# Mutating a nanobody against a KTSC domain-containing protein

The target was a KTSC domain-containing protein from unclassified Caudoviricetes, possibly a single domain of it.

Target sequence: MALPGEMLKVTFPAKIYIASTMYEFSVELDYTFWEDGSYTTFQVRMLVPGWPESVFPLQFKESLLKDQNFKSQMTKHIQKVRHYELNGG

Starting nanobody, numbered sequentially along the chain: EVQLVESGGGLVQPGGSLRLSCAASDYTLSGLRVGWYRQAPGKGREFVAAIRSSDRIYYADSVKGRFTISRDNSKNTVYLQMNSLRAEDTAVYYCAAFEPGSYFEAYWGQGTQVTVSS

Co-folded model of the target and the binder:
């Protein structure tokens, strides 16, 4: 089982608005999970086929991580991974 | 924008000691979670130690008993005291600071080189 502070990865499909249009992109998140049930993100990467990750500026990624809808999606997928770890799989 | 600066790295003989510092200039570190990570050439960045609070401190098995993480809020600094250094500890050491769920991403420093060599 991972220690609090250890770097973990999760990849998930996220629904993201760009210019009022909703897109579904694969997102890879580096994070750690703390013993109190909270988490901290280290980095987010956009995984869009045919597009290098460099097309997504840091400001866009920062705004995404503050967005409540995206935060909800992150939390859902992190908790799903944590649930599988605690239950053997 | 938060900027973290690591310092205290250097060249040291096996069995020696170093104290690394992680300081922030435009942000208060007290109450934040801070971690130390290291990266040897050709390897991924690995966890070393983390401090959430004075009684919530975590160490990688490879450094437990030899390294001590601590926080001095009066100096806005987190330390990593490294004792009984080994060649395997040679790496660039990075600190990261973050709040749970409230920050976009961890803020990383530029790193400080630690070389353990006879």

All structures and effects described here are computed predictions, untested by experiment.

## CDR2 and the CDR3 backbone

Trial 1 mutated the binder's tyrosine 58 to phenylalanine and alanine 106 to tyrosine, and the variant was predicted to bind more loosely. Tyr58 had rested against the target's Pro4 and hydrogen-bonded to its Glu35, while Ala106 had paired its backbone with the target's Thr41 and Phe42. The variant could not be placed reliably. Either the missing hydroxyl or crowding at position 106 might have been responsible.

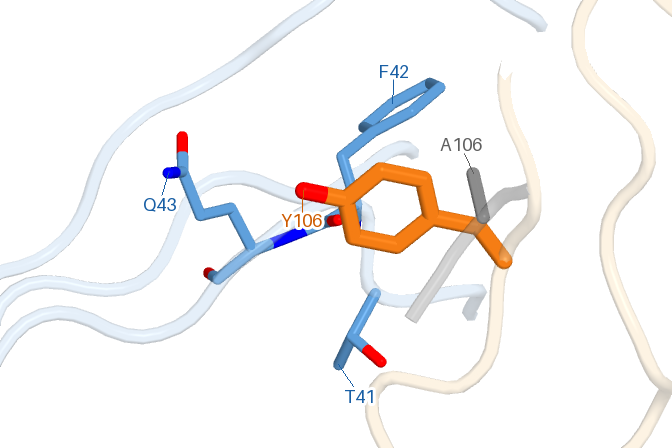
Alanine 106 to tyrosine, overlaid on the parent's pose near the target's Thr41, Phe42 and Gln43, with the old side chain gray, the new one orange and target residues blue. The close-ups each come from a single predicted structure, whose polar contacts are dashed; the description keeps to bonds found in a majority of the models.

Trial 2 changed glutamate 105 to alanine, and the modelled complex was about as tight as that of the parent sequence. The mutation removed a negative charge near the target's Glu62 and added a backbone hydrogen bond to its Thr41, but the binder's Phe47 lost contact with the target's Leu3. These changes may have cancelled, and Glu105 stayed.

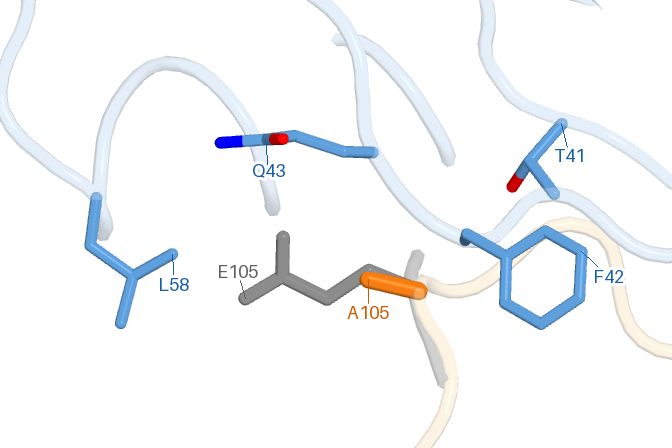
Glutamate 105 to alanine, with the target's Thr41, Phe42, Gln43 and Leu58.

Trial 3 combined tyrosine 58 to leucine with tyrosine 103 to phenylalanine, and the predicted effect on binding was unfavorable. Leucine could not replace the hydrogen bond from Tyr58 to the target's Glu35, whereas Tyr103 had only grazed the target's Thr41. That cast suspicion on position 58, but the pose was uncertain and neither mutation was isolated.

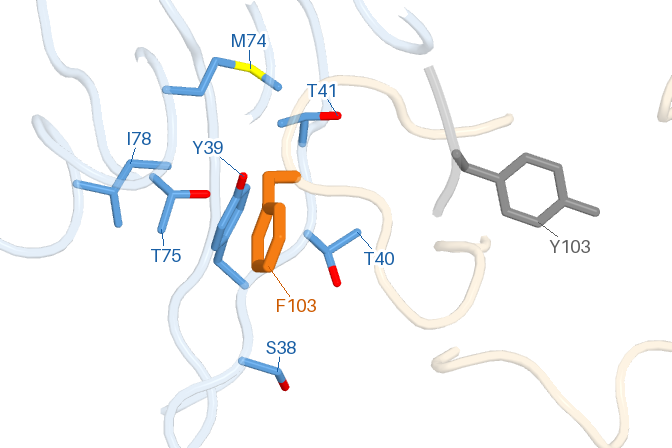
Tyrosine 103 to phenylalanine, overlaid on the parent's pose near the target's Tyr39, Thr41 and Met74.

## The CDR3 loop and its surroundings

Trial 4 changed tyrosine 59 to phenylalanine and proline 100 to leucine, a pair computed to benefit binding. Phe59, like the tyrosine, only brushed the target's Leu3, and Leu100 gave up proline's faint contacts with the target's Tyr39 and Thr40. The gains lay elsewhere: the binder's Phe98 met the target's Thr41, and Glu105 formed a salt bridge with the target's Lys61 and a hydrogen bond to its Val44 backbone. The loop may have resettled, although neither mutation could be credited alone. Both entered the parent sequence.

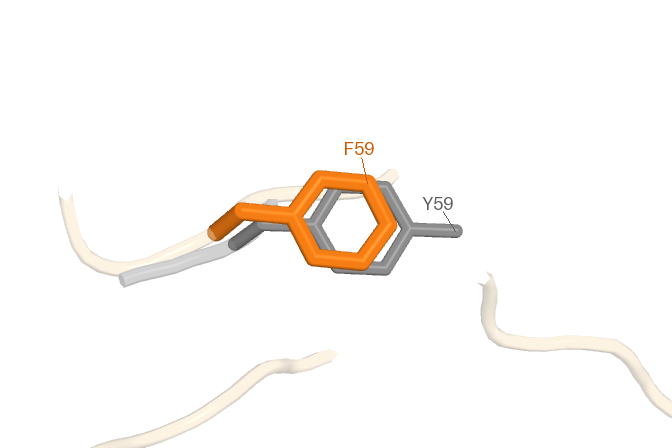
Tyrosine 59 to phenylalanine, with no target residue near enough to draw.

Trial 5 mutated tyrosine 103 to aspartate and glutamate 105 to aspartate, and the variant was expected to bind far more loosely. In the parent sequence, Tyr103 now lay against the target's helical Lys71 and Met74, and Glu105 reached its Gln43, Val44, Lys61 and Leu65. No dependable pose emerged. Aspartate plausibly offered too little nonpolar surface at the first position or too little reach at the second.

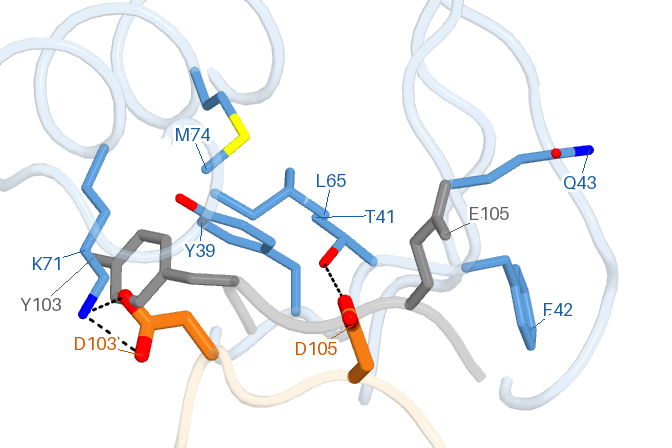
Tyrosine 103 to aspartate and glutamate 105 to aspartate, with the target's Gln43, Leu65, Lys71 and Met74.

Trial 6 changed serine 102 to proline, and the modelled complex was tighter than its parent. Serine had made no lasting contact. Proline leaned on the target's Tyr39 and hydrogen-bonded through its backbone to Thr41, while the binder's Phe104 lost its own bond to that threonine. Because proline restricts backbone rotation, it may have steadied the loop against the target's strand. It was retained.

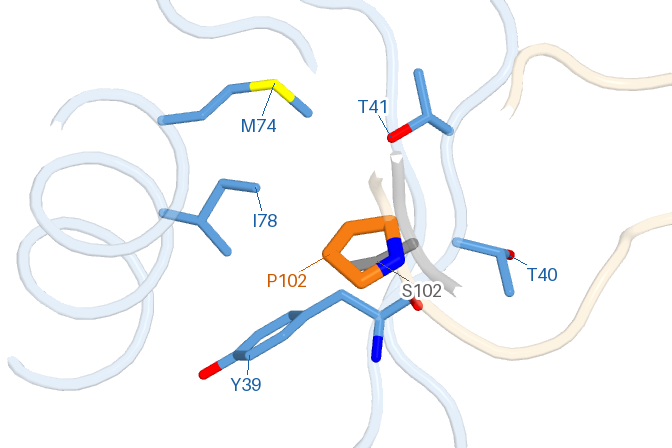
Serine 102 to proline, with the target's Tyr39, Thr40 and Thr41.

Trial 7 mutated phenylalanine 104 to lysine, with a strongly unfavorable predicted effect. Phe104 had scarcely reached the target's Thr41, and the variant had no trustworthy pose, so the contacts did not explain the loss. The parent sequence was kept.

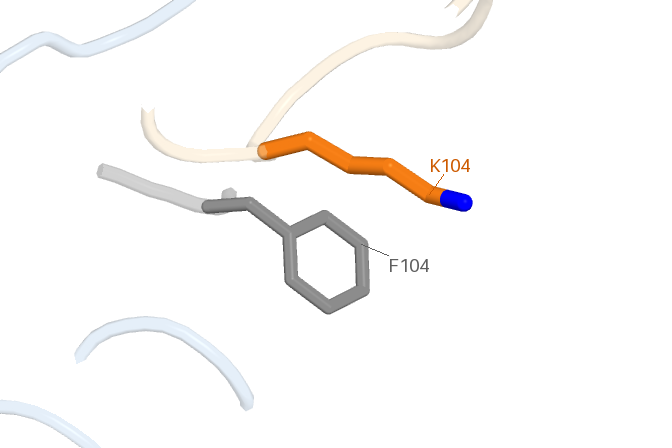
Phenylalanine 104 to lysine, with no target residue within drawing range.

Trial 8 paired glycine 101 to threonine with phenylalanine 104 to lysine, and the combination was predicted to be beneficial. Thr101 lost glycine's marginal contacts with the target's Tyr39 and Thr40, Lys104 only skimmed its Thr41, and the binder's Phe98 gained the target's Thr32. Comparison with trial 7 showed that Thr101 made the difference when Lys104 was present, perhaps by limiting the loop's flexibility. Both were carried forward.

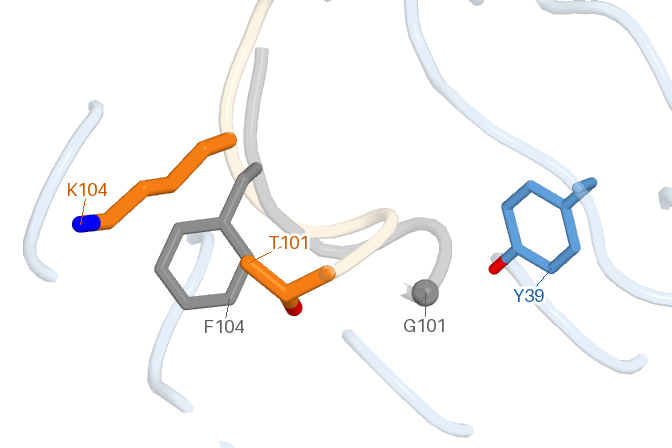
Glycine 101 to threonine and phenylalanine 104 to lysine, with the target's Tyr39.

Trial 9 changed tyrosine 103 to phenylalanine alone, and the variant was computed to bind more tightly. The ring stayed against the target's Lys71 and Met74 but lost a hydrogen bond to its Thr75, while the binder's Tyr37 gained packing on the target's Gly5. Methionine and the hydrocarbon stem of lysine form a nonpolar surface, which apparently suited a plain ring better. Phe103 joined the parent sequence.

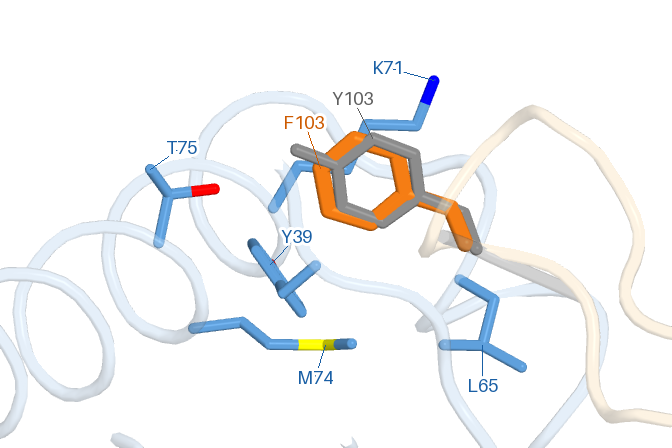
Tyrosine 103 to phenylalanine, with the target's Lys71, Met74 and Thr75.

Trial 10 returned proline 102 to serine, and the modelled complex was less tight. Serine preserved both contacts with the target's Tyr39 and Thr41, which suggested that proline's advantage lay in loop shape. Elsewhere, the binder's Glu105 traded packing on the target's Lys61 for its Phe42, and Phe47 lost the target's Leu3. Pro102 remained.

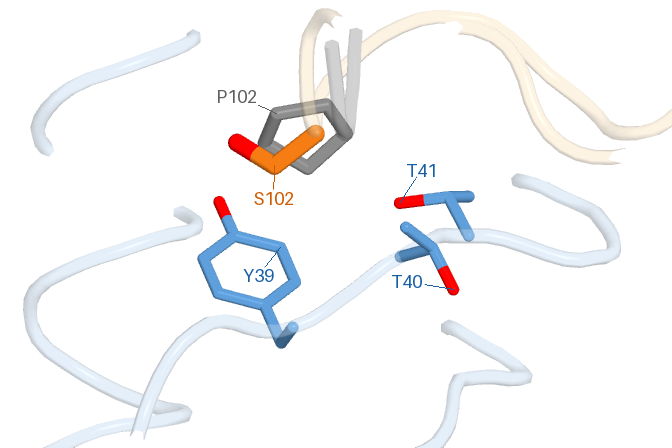
Proline 102 to serine, with the target's Tyr39, Thr40 and Thr41.

## The arginines of CDR1 and CDR2

Trial 11 combined arginine 33 to leucine with arginine 56 to aspartate, and the computed effect was strongly unfavorable. Arg33 had lain against the target's Trp34, formed a salt bridge with its Asp36 and hydrogen-bonded to its Ser38. Arg56 had paired with the target's Glu35. The variant's pose was unreliable, but removing two positive charges and adding a negative one probably suited this acidic loop poorly.

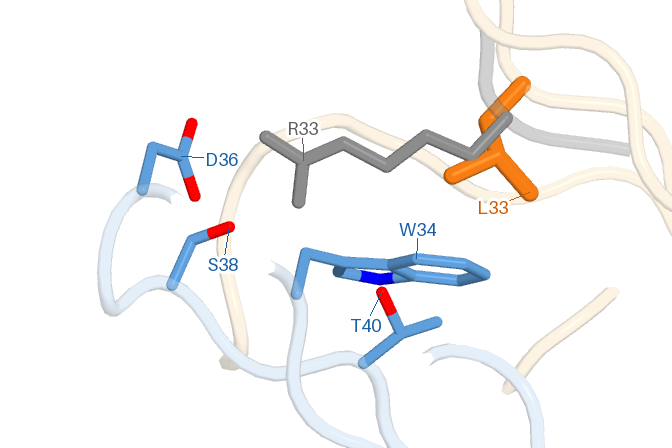
Arginine 33 to leucine, with the target's Trp34, Asp36, Ser38 and Thr40.

Trial 12 mutated arginine 56 to asparagine, which was predicted to be neutral for binding. Asparagine still lay against the target's Glu35 and replaced the salt bridge with a hydrogen bond. A neutral polar group therefore seemed sufficient here, though the parent sequence kept arginine.

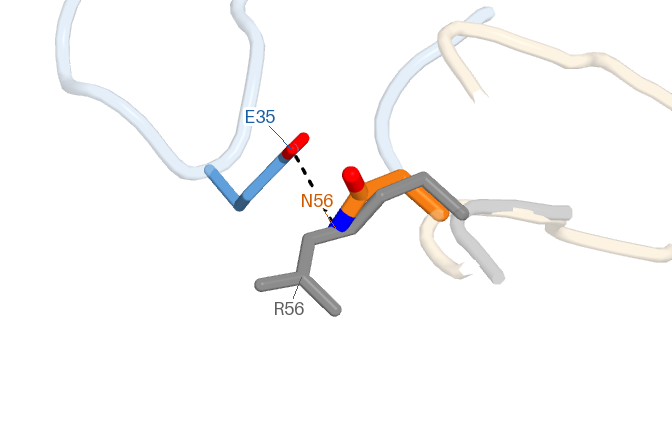
Arginine 56 to asparagine, beside the target's Glu35.

Trial 13 changed arginine 33 to isoleucine and phenylalanine 103 to glycine, and the variant was expected to bind far more loosely. Ile33 kept the target's Trp34 but lost the polar bonds to its Asp36 and Ser38. Gly103 made a backbone hydrogen bond to the target's Thr41 but left its Lys71 and Met74. The binder's Tyr37, Phe47 and Arg52 also lost some packing. Either mutation could have driven the decline.

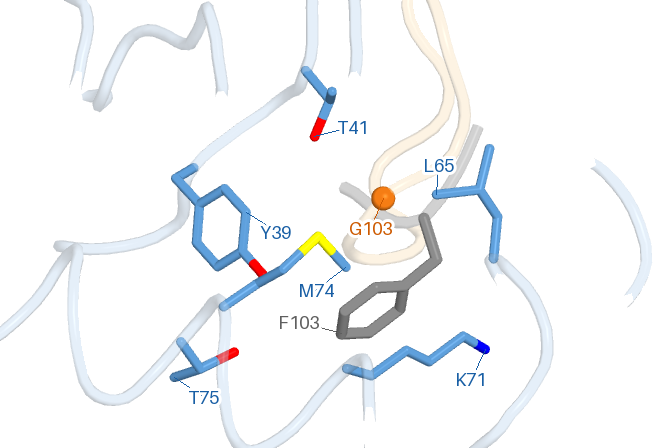
Phenylalanine 103 to glycine, with the target's Thr41, Lys71 and Met74.

## The helical patch and other contact sites

Trial 14 mutated phenylalanine 103 to valine, and the modelled complex was much less tight than its parent. Valine touched the target's Lys66 in place of Lys71 and Met74. Neighboring contacts shifted too: the backbone bond to the target's Thr41 passed from the binder's Pro102 to Lys104, and Phe98 lost the target's Thr32. The short, branched side chain was probably unable to anchor the loop on the helix.

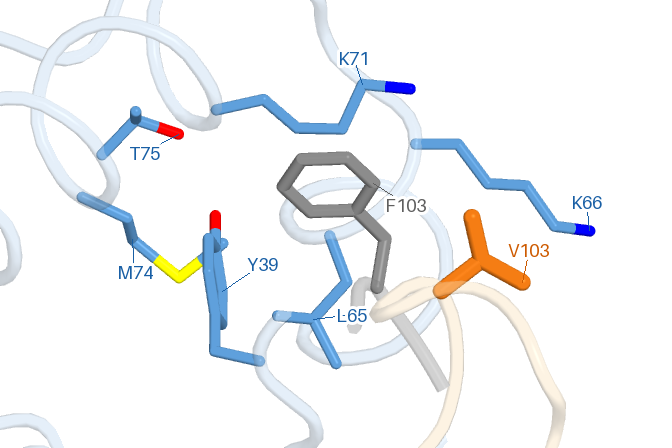
Phenylalanine 103 to valine, with the target's Lys66, Lys71 and Met74.

Trial 15 changed phenylalanine 103 to tryptophan, with an unfavorable predicted effect. The larger ring still reached the target's Lys71 and Met74. The binder's Arg33 and Pro102 gained contacts, but Arg52 lost packing on the target's Trp34 and Glu105 lost packing on its Lys61. The extra bulk may have nudged the binder out of position, so Phe103 stayed.

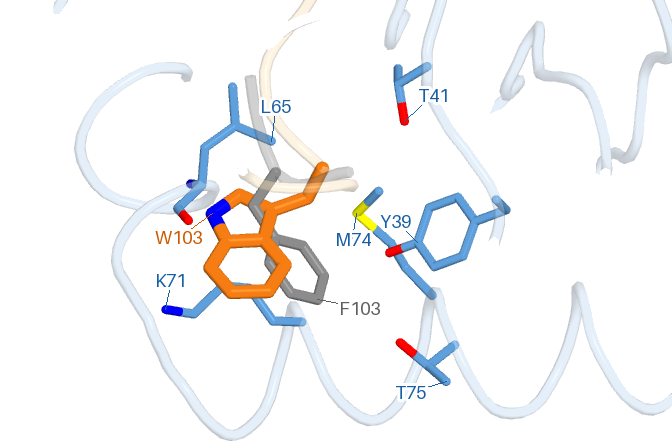
Phenylalanine 103 to tryptophan, with the target's Leu65, Lys71 and Met74.

Trial 16 paired tyrosine 58 to histidine with alanine 106 to tryptophan, and the pair was computed to be highly detrimental. No reliable pose was found. Histidine may have fallen short of the target's Pro4 and Glu35, or tryptophan may have disrupted the backbone pairing with its Thr41 and Phe42. As in trial 1, the two positions could not be separated.

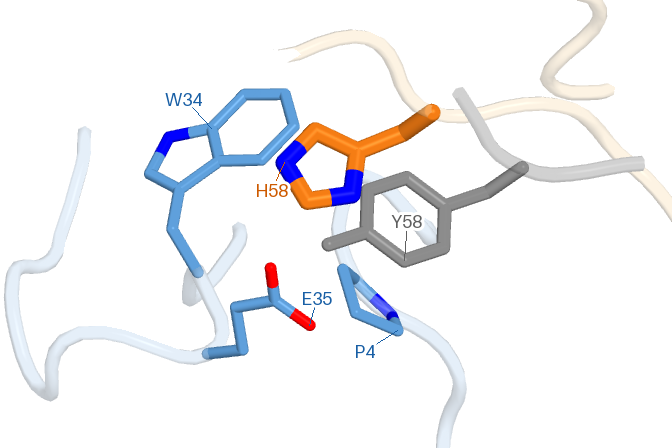
Tyrosine 58 to histidine, with the target's Pro4, Trp34 and Glu35.

Trial 17 changed arginine 56 to threonine and phenylalanine 103 to isoleucine, and the variant was predicted to bind far more loosely. Its pose was uncertain, leaving the former contacts with the target's Glu35, Lys71 and Met74 in doubt. The earlier asparagine and valine results made position 103 the likelier cause, without proving it.

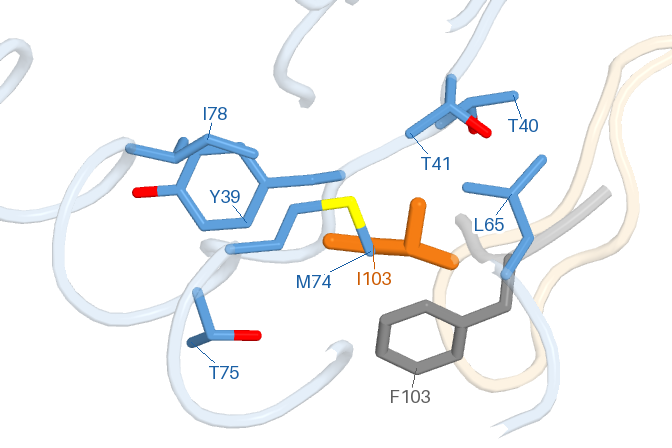
Phenylalanine 103 to isoleucine, with the target's Leu65, Met74 and Thr75.

## What the target wants from a binder

The best design came from trial 9 and carried Phe59, Leu100, Thr101, Pro102, Phe103 and Lys104. Its interface was modelled with confidence, and it was predicted to bind far better than the starting nanobody.

Final sequence: EVQLVESGGGLVQPGGSLRLSCAASDYTLSGLRVGWYRQAPGKGREFVAAIRSSDRIYFADSVKGRFTISRDNSKNTVYLQMNSLRAEDTAVYYCAAFELTPFKEAYWGQGTQVTVSS

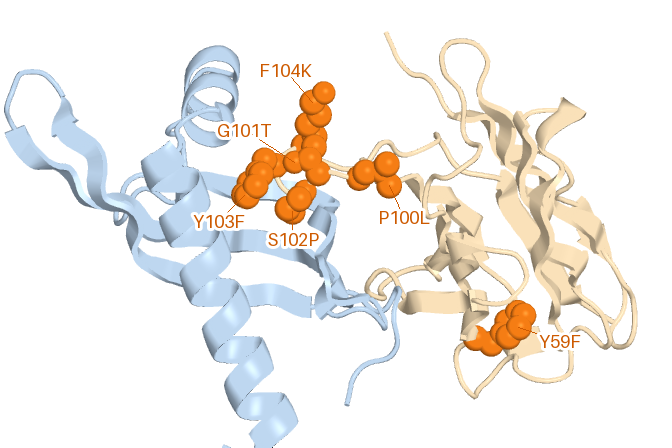
The final complex, with the target pale blue, the binder pale orange and the side chains that differ from the start as orange spheres.

The predictions favored a CDR3 fitted along the target's strand from Tyr39 to Val44. That meant proline at binder position 102, a glutamate at 105 reaching the target's Lys61, and alanine at 106 pairing backbone to backbone. Against the target's Lys71 and Met74, position 103 did best with phenylalanine, ahead of tyrosine and tryptophan and far ahead of valine.

At the target's acidic Glu35 and Asp36, the favored design offered Arg33, Arg52 and the hydroxyl of Tyr58, while position 56 accepted arginine or asparagine. The binder's Phe98 covered the target's Trp34 and Phe42, with Ala50, Tyr37, Phe47 and Trp108 adding packing around it, although these five and Arg52 were never varied.

The predictions argued against small or branched residues at 103, and against Lys104 without Thr101. With less certainty, because the mutations came in pairs, they also disfavored replacing Arg33 or Tyr58, placing aspartate at 56 or 105, and putting a large ring at 106.